The target was thioredoxin from Bacteria candidate phyla: MKEQESATADNPLSKALKSKRPVLADFGRGTCIPCKMMQPILEKLQKEYAGKAEVLIIDVGEYAALARKYKIMMIPTQIFFDPSGKEVYRHQGFMPEQDIIAQLKKMGVE

The starting binder was a nanobody, numbered sequentially along its chain: QVQLVESGGGLVQPGRSLRLSCAASGYNFEFYWMAWYRQAPGKQRELVASILTEDVTEYADSVKGRFTISRDNGKNTVYLQMNSLKPEDTAVYYCNVLNSDYWGQGTQVTVSS

Predicted complex (target, then binder):
């Protein structure tokens, strides 16, 4: 695959990590059924956590180099980063809303 | 348990084609990023191609335009179509779940006059 984006270039995740807030990044693809199921959950949480945490939906077709940098094995995959930008947890597959909320609480959010 | 079984290797003349297959079992194949690696004698193992979906693929520069990775999720199988083979393509080819410790046993490809 041709590199679409370098690790030092601005991308949604690098920008979110500069916010010094916790970050949830969902790596997925819109044609993937469990990824489609994640979409409404993530959009809801994006609104609910505005100003408290960054909630990102990352298309692995558009950001394949980024997905490889973070060693994505399968989709969807959710990665949680603390305010310092350190990965503290990841989940593979569909992640229910209540589990996302519980993880954010463990990280001190709301 | 995850199993990956490669097939389709052999001895061919330069300029010919081969198609490798990798039969996968023991996991939800369709959601995983699959890869082909190769290792020539005395060399490090190198990524040849990877596939998540038909439009999310990657190729090493040395094989671009000659090799095509594909998958059939109904058969839990990933393929590597290798066209215009060269002697430098000689290697053991391995199927892998990308970024994991799951590897097949490999299949030998030898390109020789």
């Amino acid at each position: 695959m041709k590199e679409q984006e370098s690790a030092t270039a601005d991308n949604p995740l690098s920008k979110a990590l500069k916010s010094k807030r916790p970050v949830l990044a969902d790596f997925g693809r819109g044609t993937c059924i469990p990824c489609k199921m994640m979409q409404p959950i993530l959009e809801k949480l994006q609104k609910e956590y505005a100003g408290k945490a960054e909630v990102l939906i990352i298309d692995v077709g558009e950001y394949a180099a980024l997905a490889r940098k973070y060693k994505i094995m399968m989709i969807p995959t959710q990665i949680f980063f603390d305010p310092s930008g350190k990965e503290v947890y990841r989940h593979q597959g569909f992640m229910p809303e209540q589990d996302i909320i519980a993880q954010l609480k463990k990280m001190g959010v709301e | 348990q995850v199993q990956l079984v490669e097939s389709g290797g052999g001895l061919v003349q330069p300029g010919r084609s081969l198609r490798l297959s990798c039969a996968a079992s023991g996991y939800n194949f369709e959601f995983y990023w699959m890869a082909w690696y190769r290792q020539a004698p005395g060399k490090q193992r190198e990524l040849v191609a990877s596939i998540l979906t038909e439009d999310v693929t990657e190729y090493a520069d040395s094989v671009k335009g000659r090799f095509t990775i594909s998958r059939d999720n109904g058969k839990n199988t990933v393929y590597l179509q290798m066209n215009s083979l060269k002697p430098e393509d000689t290697a053991v080819y391995y199927c892998n779940v990308l970024n994991s410790d799951y590897w097949g046993q490999g299949t030998q490809v030898t390109v020789s006059s």

Every structure and effect described here came from computational prediction of the interface, not from measurement.

## Variant 1: Y59→F

Were the binder to take on Y59→F, the predicted result would be essentially unchanged binding. Y59, in CDR2, only grazed target M1, and phenylalanine made no steady contact, so the hydroxyl seemed dispensable. The starting design remained the parent sequence, the one on which new variants were built.

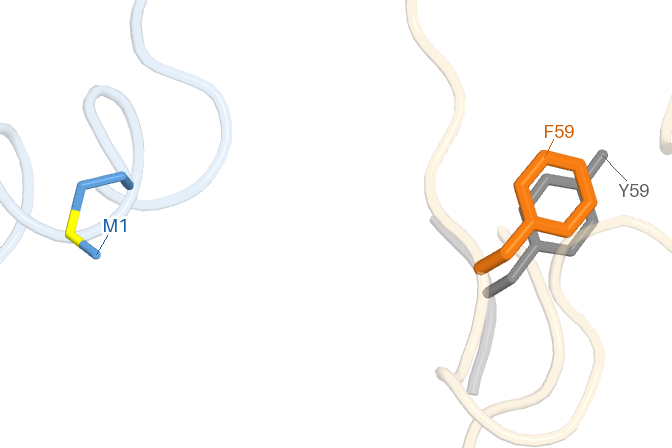
Y59→F near target M1, with the old side chain gray, the new one orange and target residues blue. Each close-up shows one of several predicted models, with close polar atoms joined by dashes; the text follows the consensus of the predictions, so the two can differ.

## Variant 2: L52→Q and T53→V

It seemed that L52→Q with T53→V left predicted affinity far lower. In CDR2, L52 had rested against target V60 and I75, while T53 brushed target R29. The variant could not be placed reliably. A polar amide may have suited that hydrophobic patch poorly, although neither mutation was tested alone.

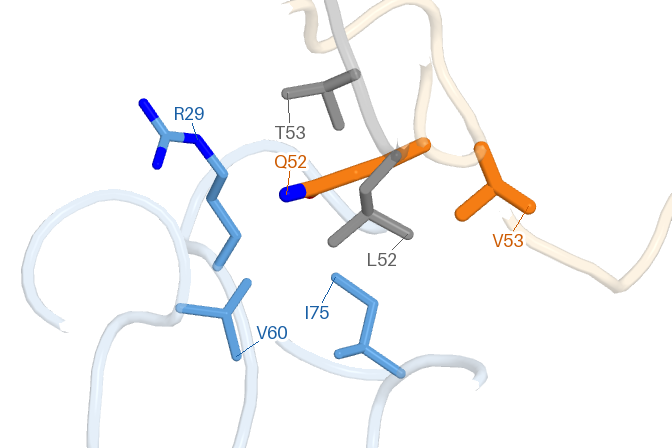
L52→Q and T53→V with target R29, V60 and I75.

## Variant 3: W33→R

The binder bearing W33→R was predicted to stick far worse than the parent sequence. W33, in CDR1, had lain against target A67 and shared a backbone hydrogen bond with target M73. Arginine gave no trustworthy binding geometry, perhaps because it brought charge to a largely nonpolar surface.

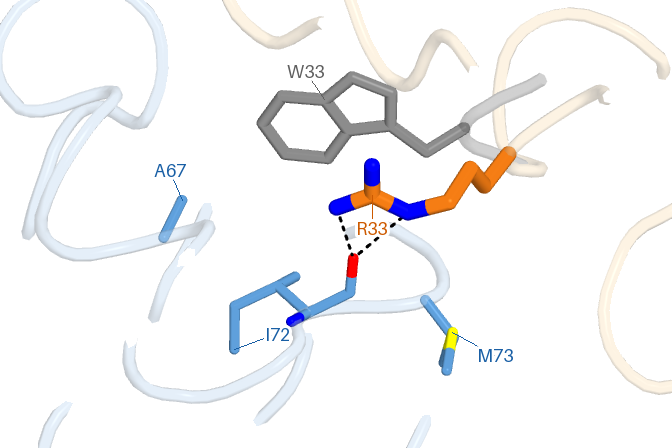
W33→R with target A67, I72 and M73.

## Variant 4: W33→F

With W33→F, the predicted result was improved binding. Phenylalanine kept the backbone bond to target M73 and traded target A67 for V60 and I72. Binder V97 gained contact with target M73, while binder L52 lost target V60. The smaller ring probably fitted better among these hydrophobic side chains. This variant became the parent sequence.

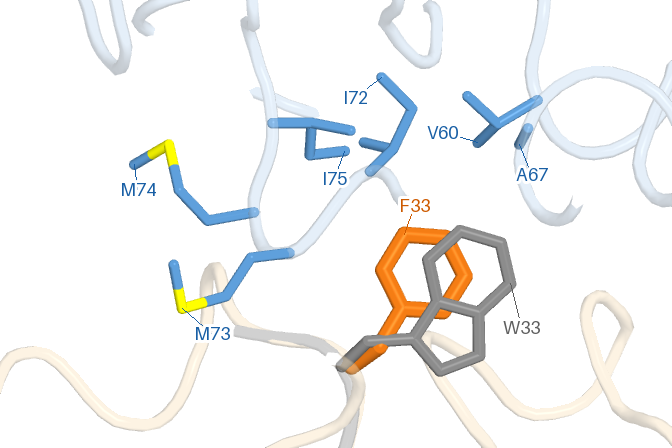
W33→F with target V60, A67, I72 and M73.

## Variant 5: F31→I, V56→L and S100→W

Together, F31→I, V56→L and S100→W appeared to leave computed affinity far lower. Binder I31 kept the backbone bond to target I75 and contact with P34, but exchanged target C32 for packing against M74 and I75. Binder L56 moved from target R29 and G61 to A64 and R68, and W100 lost serine's light touch on target M73. The whole binder shifted, and no single mutation could be blamed.

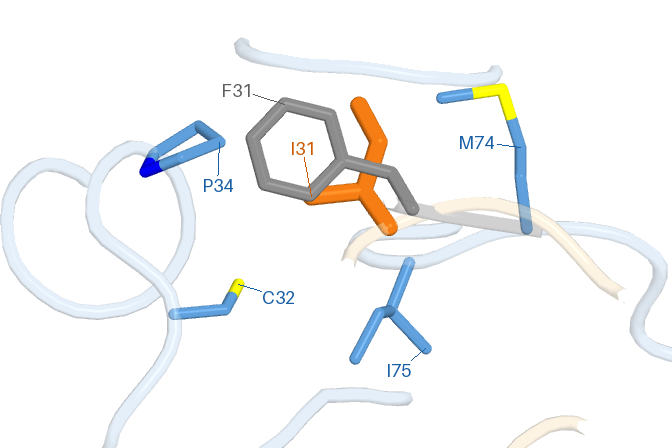
F31→I with target C32, P34, M74 and I75.

## Variant 6: F33→D and L98→D

The binder carrying F33→D and L98→D was expected to hold the target far less well than the parent sequence. No dependable pose emerged. The mutations removed the ring lying against target V60 and I72 and a CDR3 leucine skimming target M73. Carboxylates are costly to pull out of water, which plausibly mattered here.

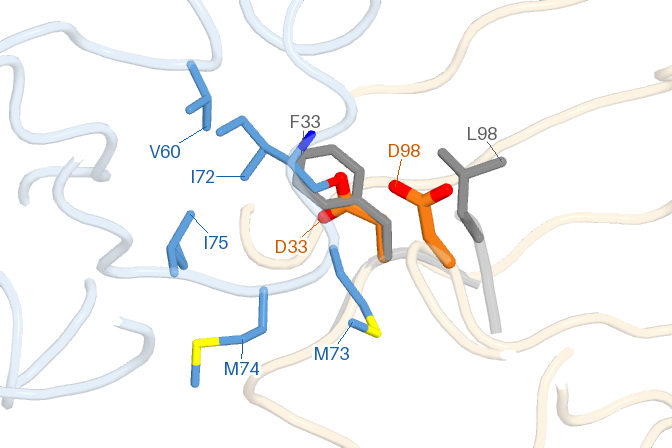
F33→D and L98→D laid onto the parent's pose, with target V60, I72 and M73.

## Variant 7: Y32→H

Were the binder to adopt Y32→H, the modelled result would be weaker binding. Histidine met target M73 and M74 as tyrosine had, and binder N99 gained contact with target M73. These contacts did not explain the decline.

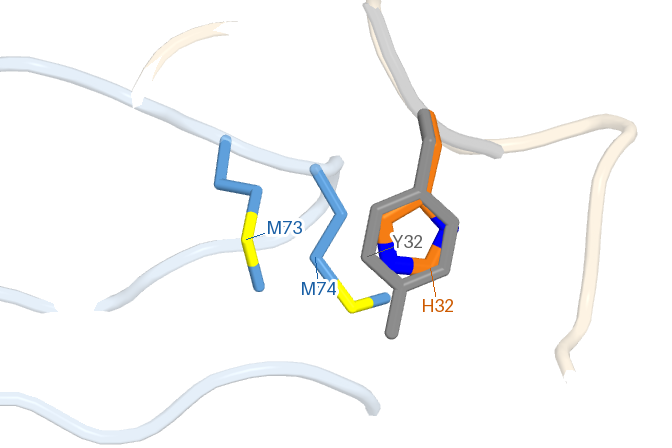
Y32→H with target M73 and M74.

## Variant 8: F33→V and L52→I

It seemed that F33→V with L52→I left predicted affinity much lower. Binder V33 kept its backbone bond and leaned on target M73, but no longer reached target V60 or I72. Binder I52 picked up target V60, while F31 lost target C32. Both replacements were hydrophobic, suggesting that size and shape mattered too.

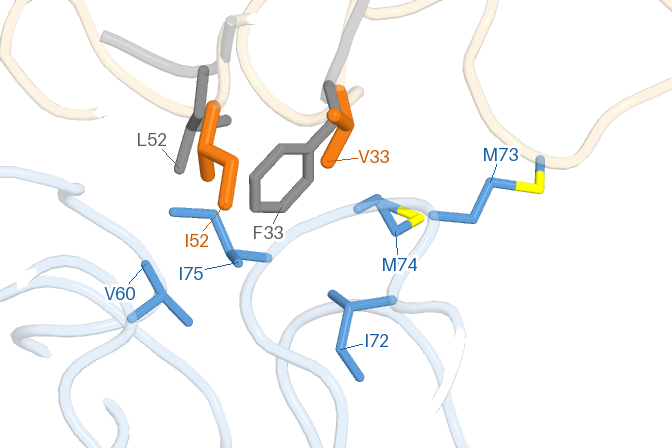
F33→V and L52→I with target V60, I72, M73 and I75.

## Variant 9: F33→R, T57→I and L98→R

The binder bearing F33→R, T57→I and L98→R was predicted to stick far worse than the parent sequence. Binder R33 hydrogen-bonded to the backbone of target I72 but lost the ring's packing on V60 and I72. Binder I57 and R98 merely grazed the target. The pose shifted, and the salt bridge from binder E58 to target R68 broke. The new hydrogen bond apparently could not repay these losses.

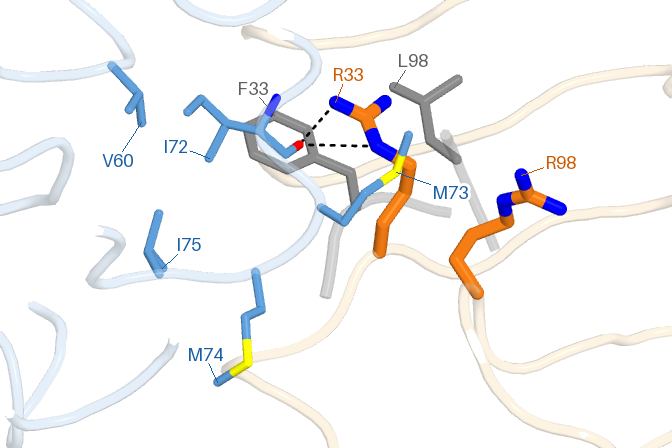
F33→R and L98→R with target V60, I72 and M73.

## Variant 10: Y32→L

With Y32→L, the computed result was a large loss of binding. Leucine scarcely reached target M73 and M74, where tyrosine had packed. Binder Y27 and F33 gained methionine contacts, but L52 lost target I75. Flat aromatic rings pair well with methionine sulfur, which may explain why leucine was a poor substitute.

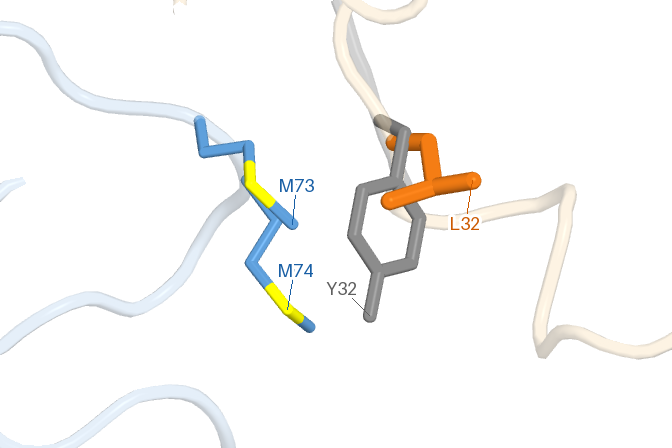
Y32→L with target M73 and M74.

## Variant 11: Y59→D and L98→K

The pair Y59→D and L98→K appeared to leave predicted affinity higher. Binder position 59 made no steady contact before or after. K98 brushed target R68 as well as M73, and binder V97 lost its packing on target M73. The contacts offered no clear reason for the gain. Both mutations entered the parent sequence.

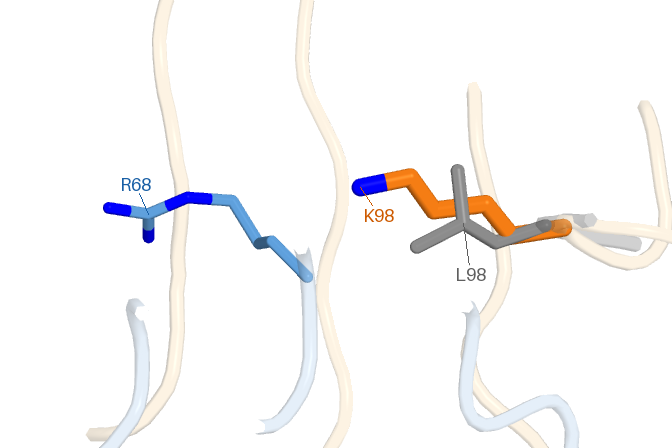
L98→K with target R68.

## Variant 12: D55→I

The binder carrying D55→I was modelled as binding far more weakly than the parent sequence. D55, in CDR2, had formed a salt bridge with target R29, which isoleucine hardly touched. Losing that charge pair was the likely cause, despite a regained contact between binder L52 and target V60.

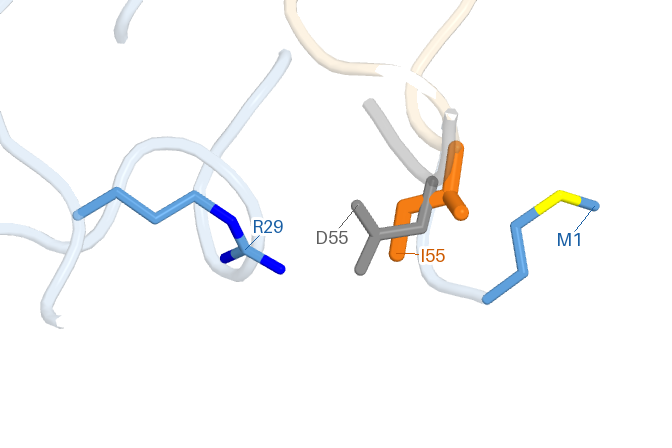
D55→I with target M1 and R29.

## Variant 13: F33→L and S100→R

Were the binder to take on F33→L and S100→R, the expected result would be weaker binding. Binder L33 kept the backbone bond but packed against target M73 instead of V60 and I72, and R100 lost serine's contact with target M73. The binder shifted, and its N99 lost both target K71 and a hydrogen bond to the target I72 backbone. Either mutation could have been responsible.

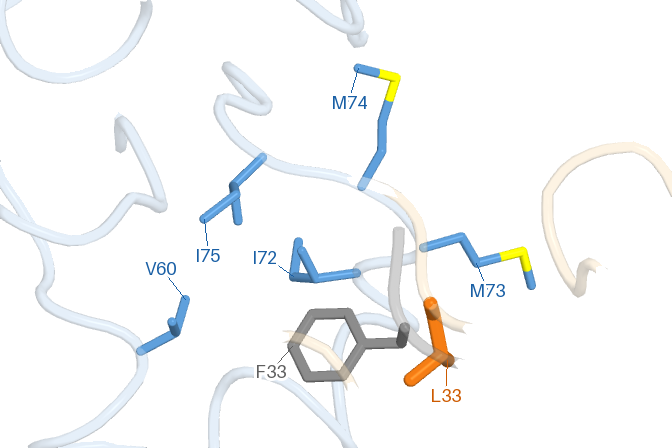
F33→L with target V60, I72 and M73.

## Variant 14: Y32→F and F33→Y

It seemed that Y32→F with F33→Y left computed affinity about where it was. Binder F32 still lay against target M73 and M74. Y33 kept target I72 and the backbone bond, and packed against target M73 in place of V60. Keeping both rings apparently mattered more than which carried the hydroxyl. The parent sequence was retained.

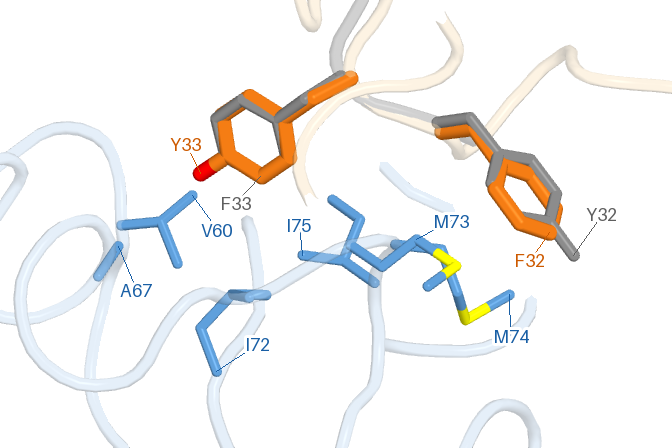
Y32→F and F33→Y with target V60, I72, M73 and M74.

## Variant 15: F33→Y and L52→F

The binder bearing F33→Y and L52→F was predicted to stick far worse than the parent sequence, and could not be positioned with confidence. Since Y33 had been tolerated alongside F32, suspicion fell on binder F52, which may have been too bulky for leucine's place against target I75, at least in combination with Y33.

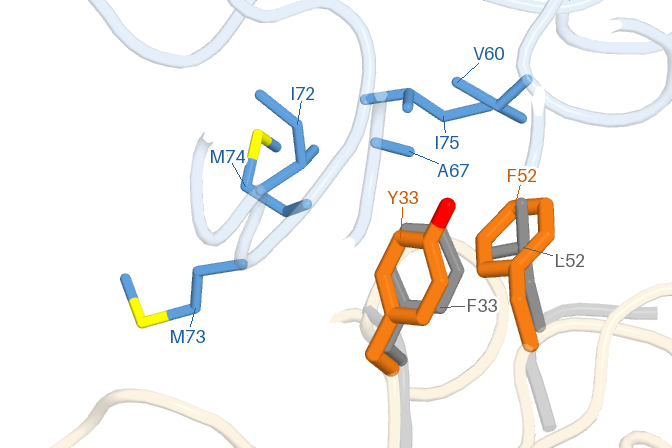
F33→Y and L52→F with target V60, I72 and I75.

## Variant 16: F31→Y, Y32→H and D59→Y

With F31→Y, Y32→H and D59→Y, the predicted result was improved binding. Binder Y31 kept target C32 and P34 and added packing against target I75, its backbone partner. H32 held target M73 and M74, and the restored Y59 made no steady contact. Binder E58 lost packing against target R68 but kept the salt bridge. The extra contact of Y31 may have helped, given that Y32→H alone had hurt an earlier parent, but this was not isolated. All three mutations were kept.

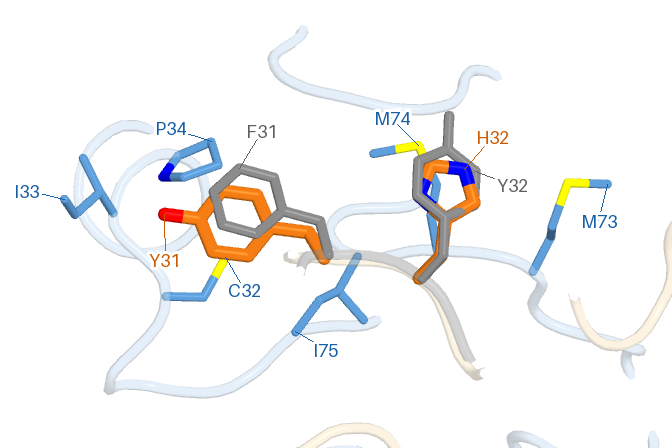
F31→Y and Y32→H with target C32, P34, M73, M74 and I75.

## The final design

Variant 16 was the best overall, with a confidently modelled interface and far better predicted binding than the start. Its net mutations were F31→Y, Y32→H, W33→F and L98→K: QVQLVESGGGLVQPGRSLRLSCAASGYNFEYHFMAWYRQAPGKQRELVASILTEDVTEYADSVKGRFTISRDNGKNTVYLQMNSLKPEDTAVYYCNVKNSDYWGQGTQVTVSS

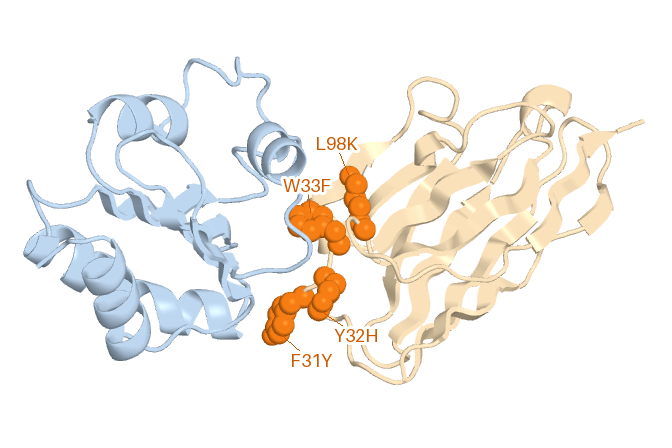
The final complex, with the target pale blue, the binder pale orange and side chains differing from the start as orange spheres.

## What this target wants

The predictions favored a CDR1 whose backbone bonded to target I75 and M73 through positions 31 and 33, with aromatic side chains throughout. That meant tyrosine or phenylalanine at 31 against target C32 and P34, a ring at 32 over target M73 and M74, and phenylalanine at 33 against target V60 and I72. Histidine at 32 fared well only alongside other mutations.

Around that core, the favored designs kept binder L52 against target I75, acidic D55 and E58 opposite target R29 and R68, N99 bonded to the target I72 backbone, and a small S100 beside target M73. The predictions argued against leucine at 32, arginine at 33 and removing the charge at 55. Acidic or aliphatic residues at 33, replacements for L52 and bulky residues at 100 also fared poorly, though these were seen only in combinations.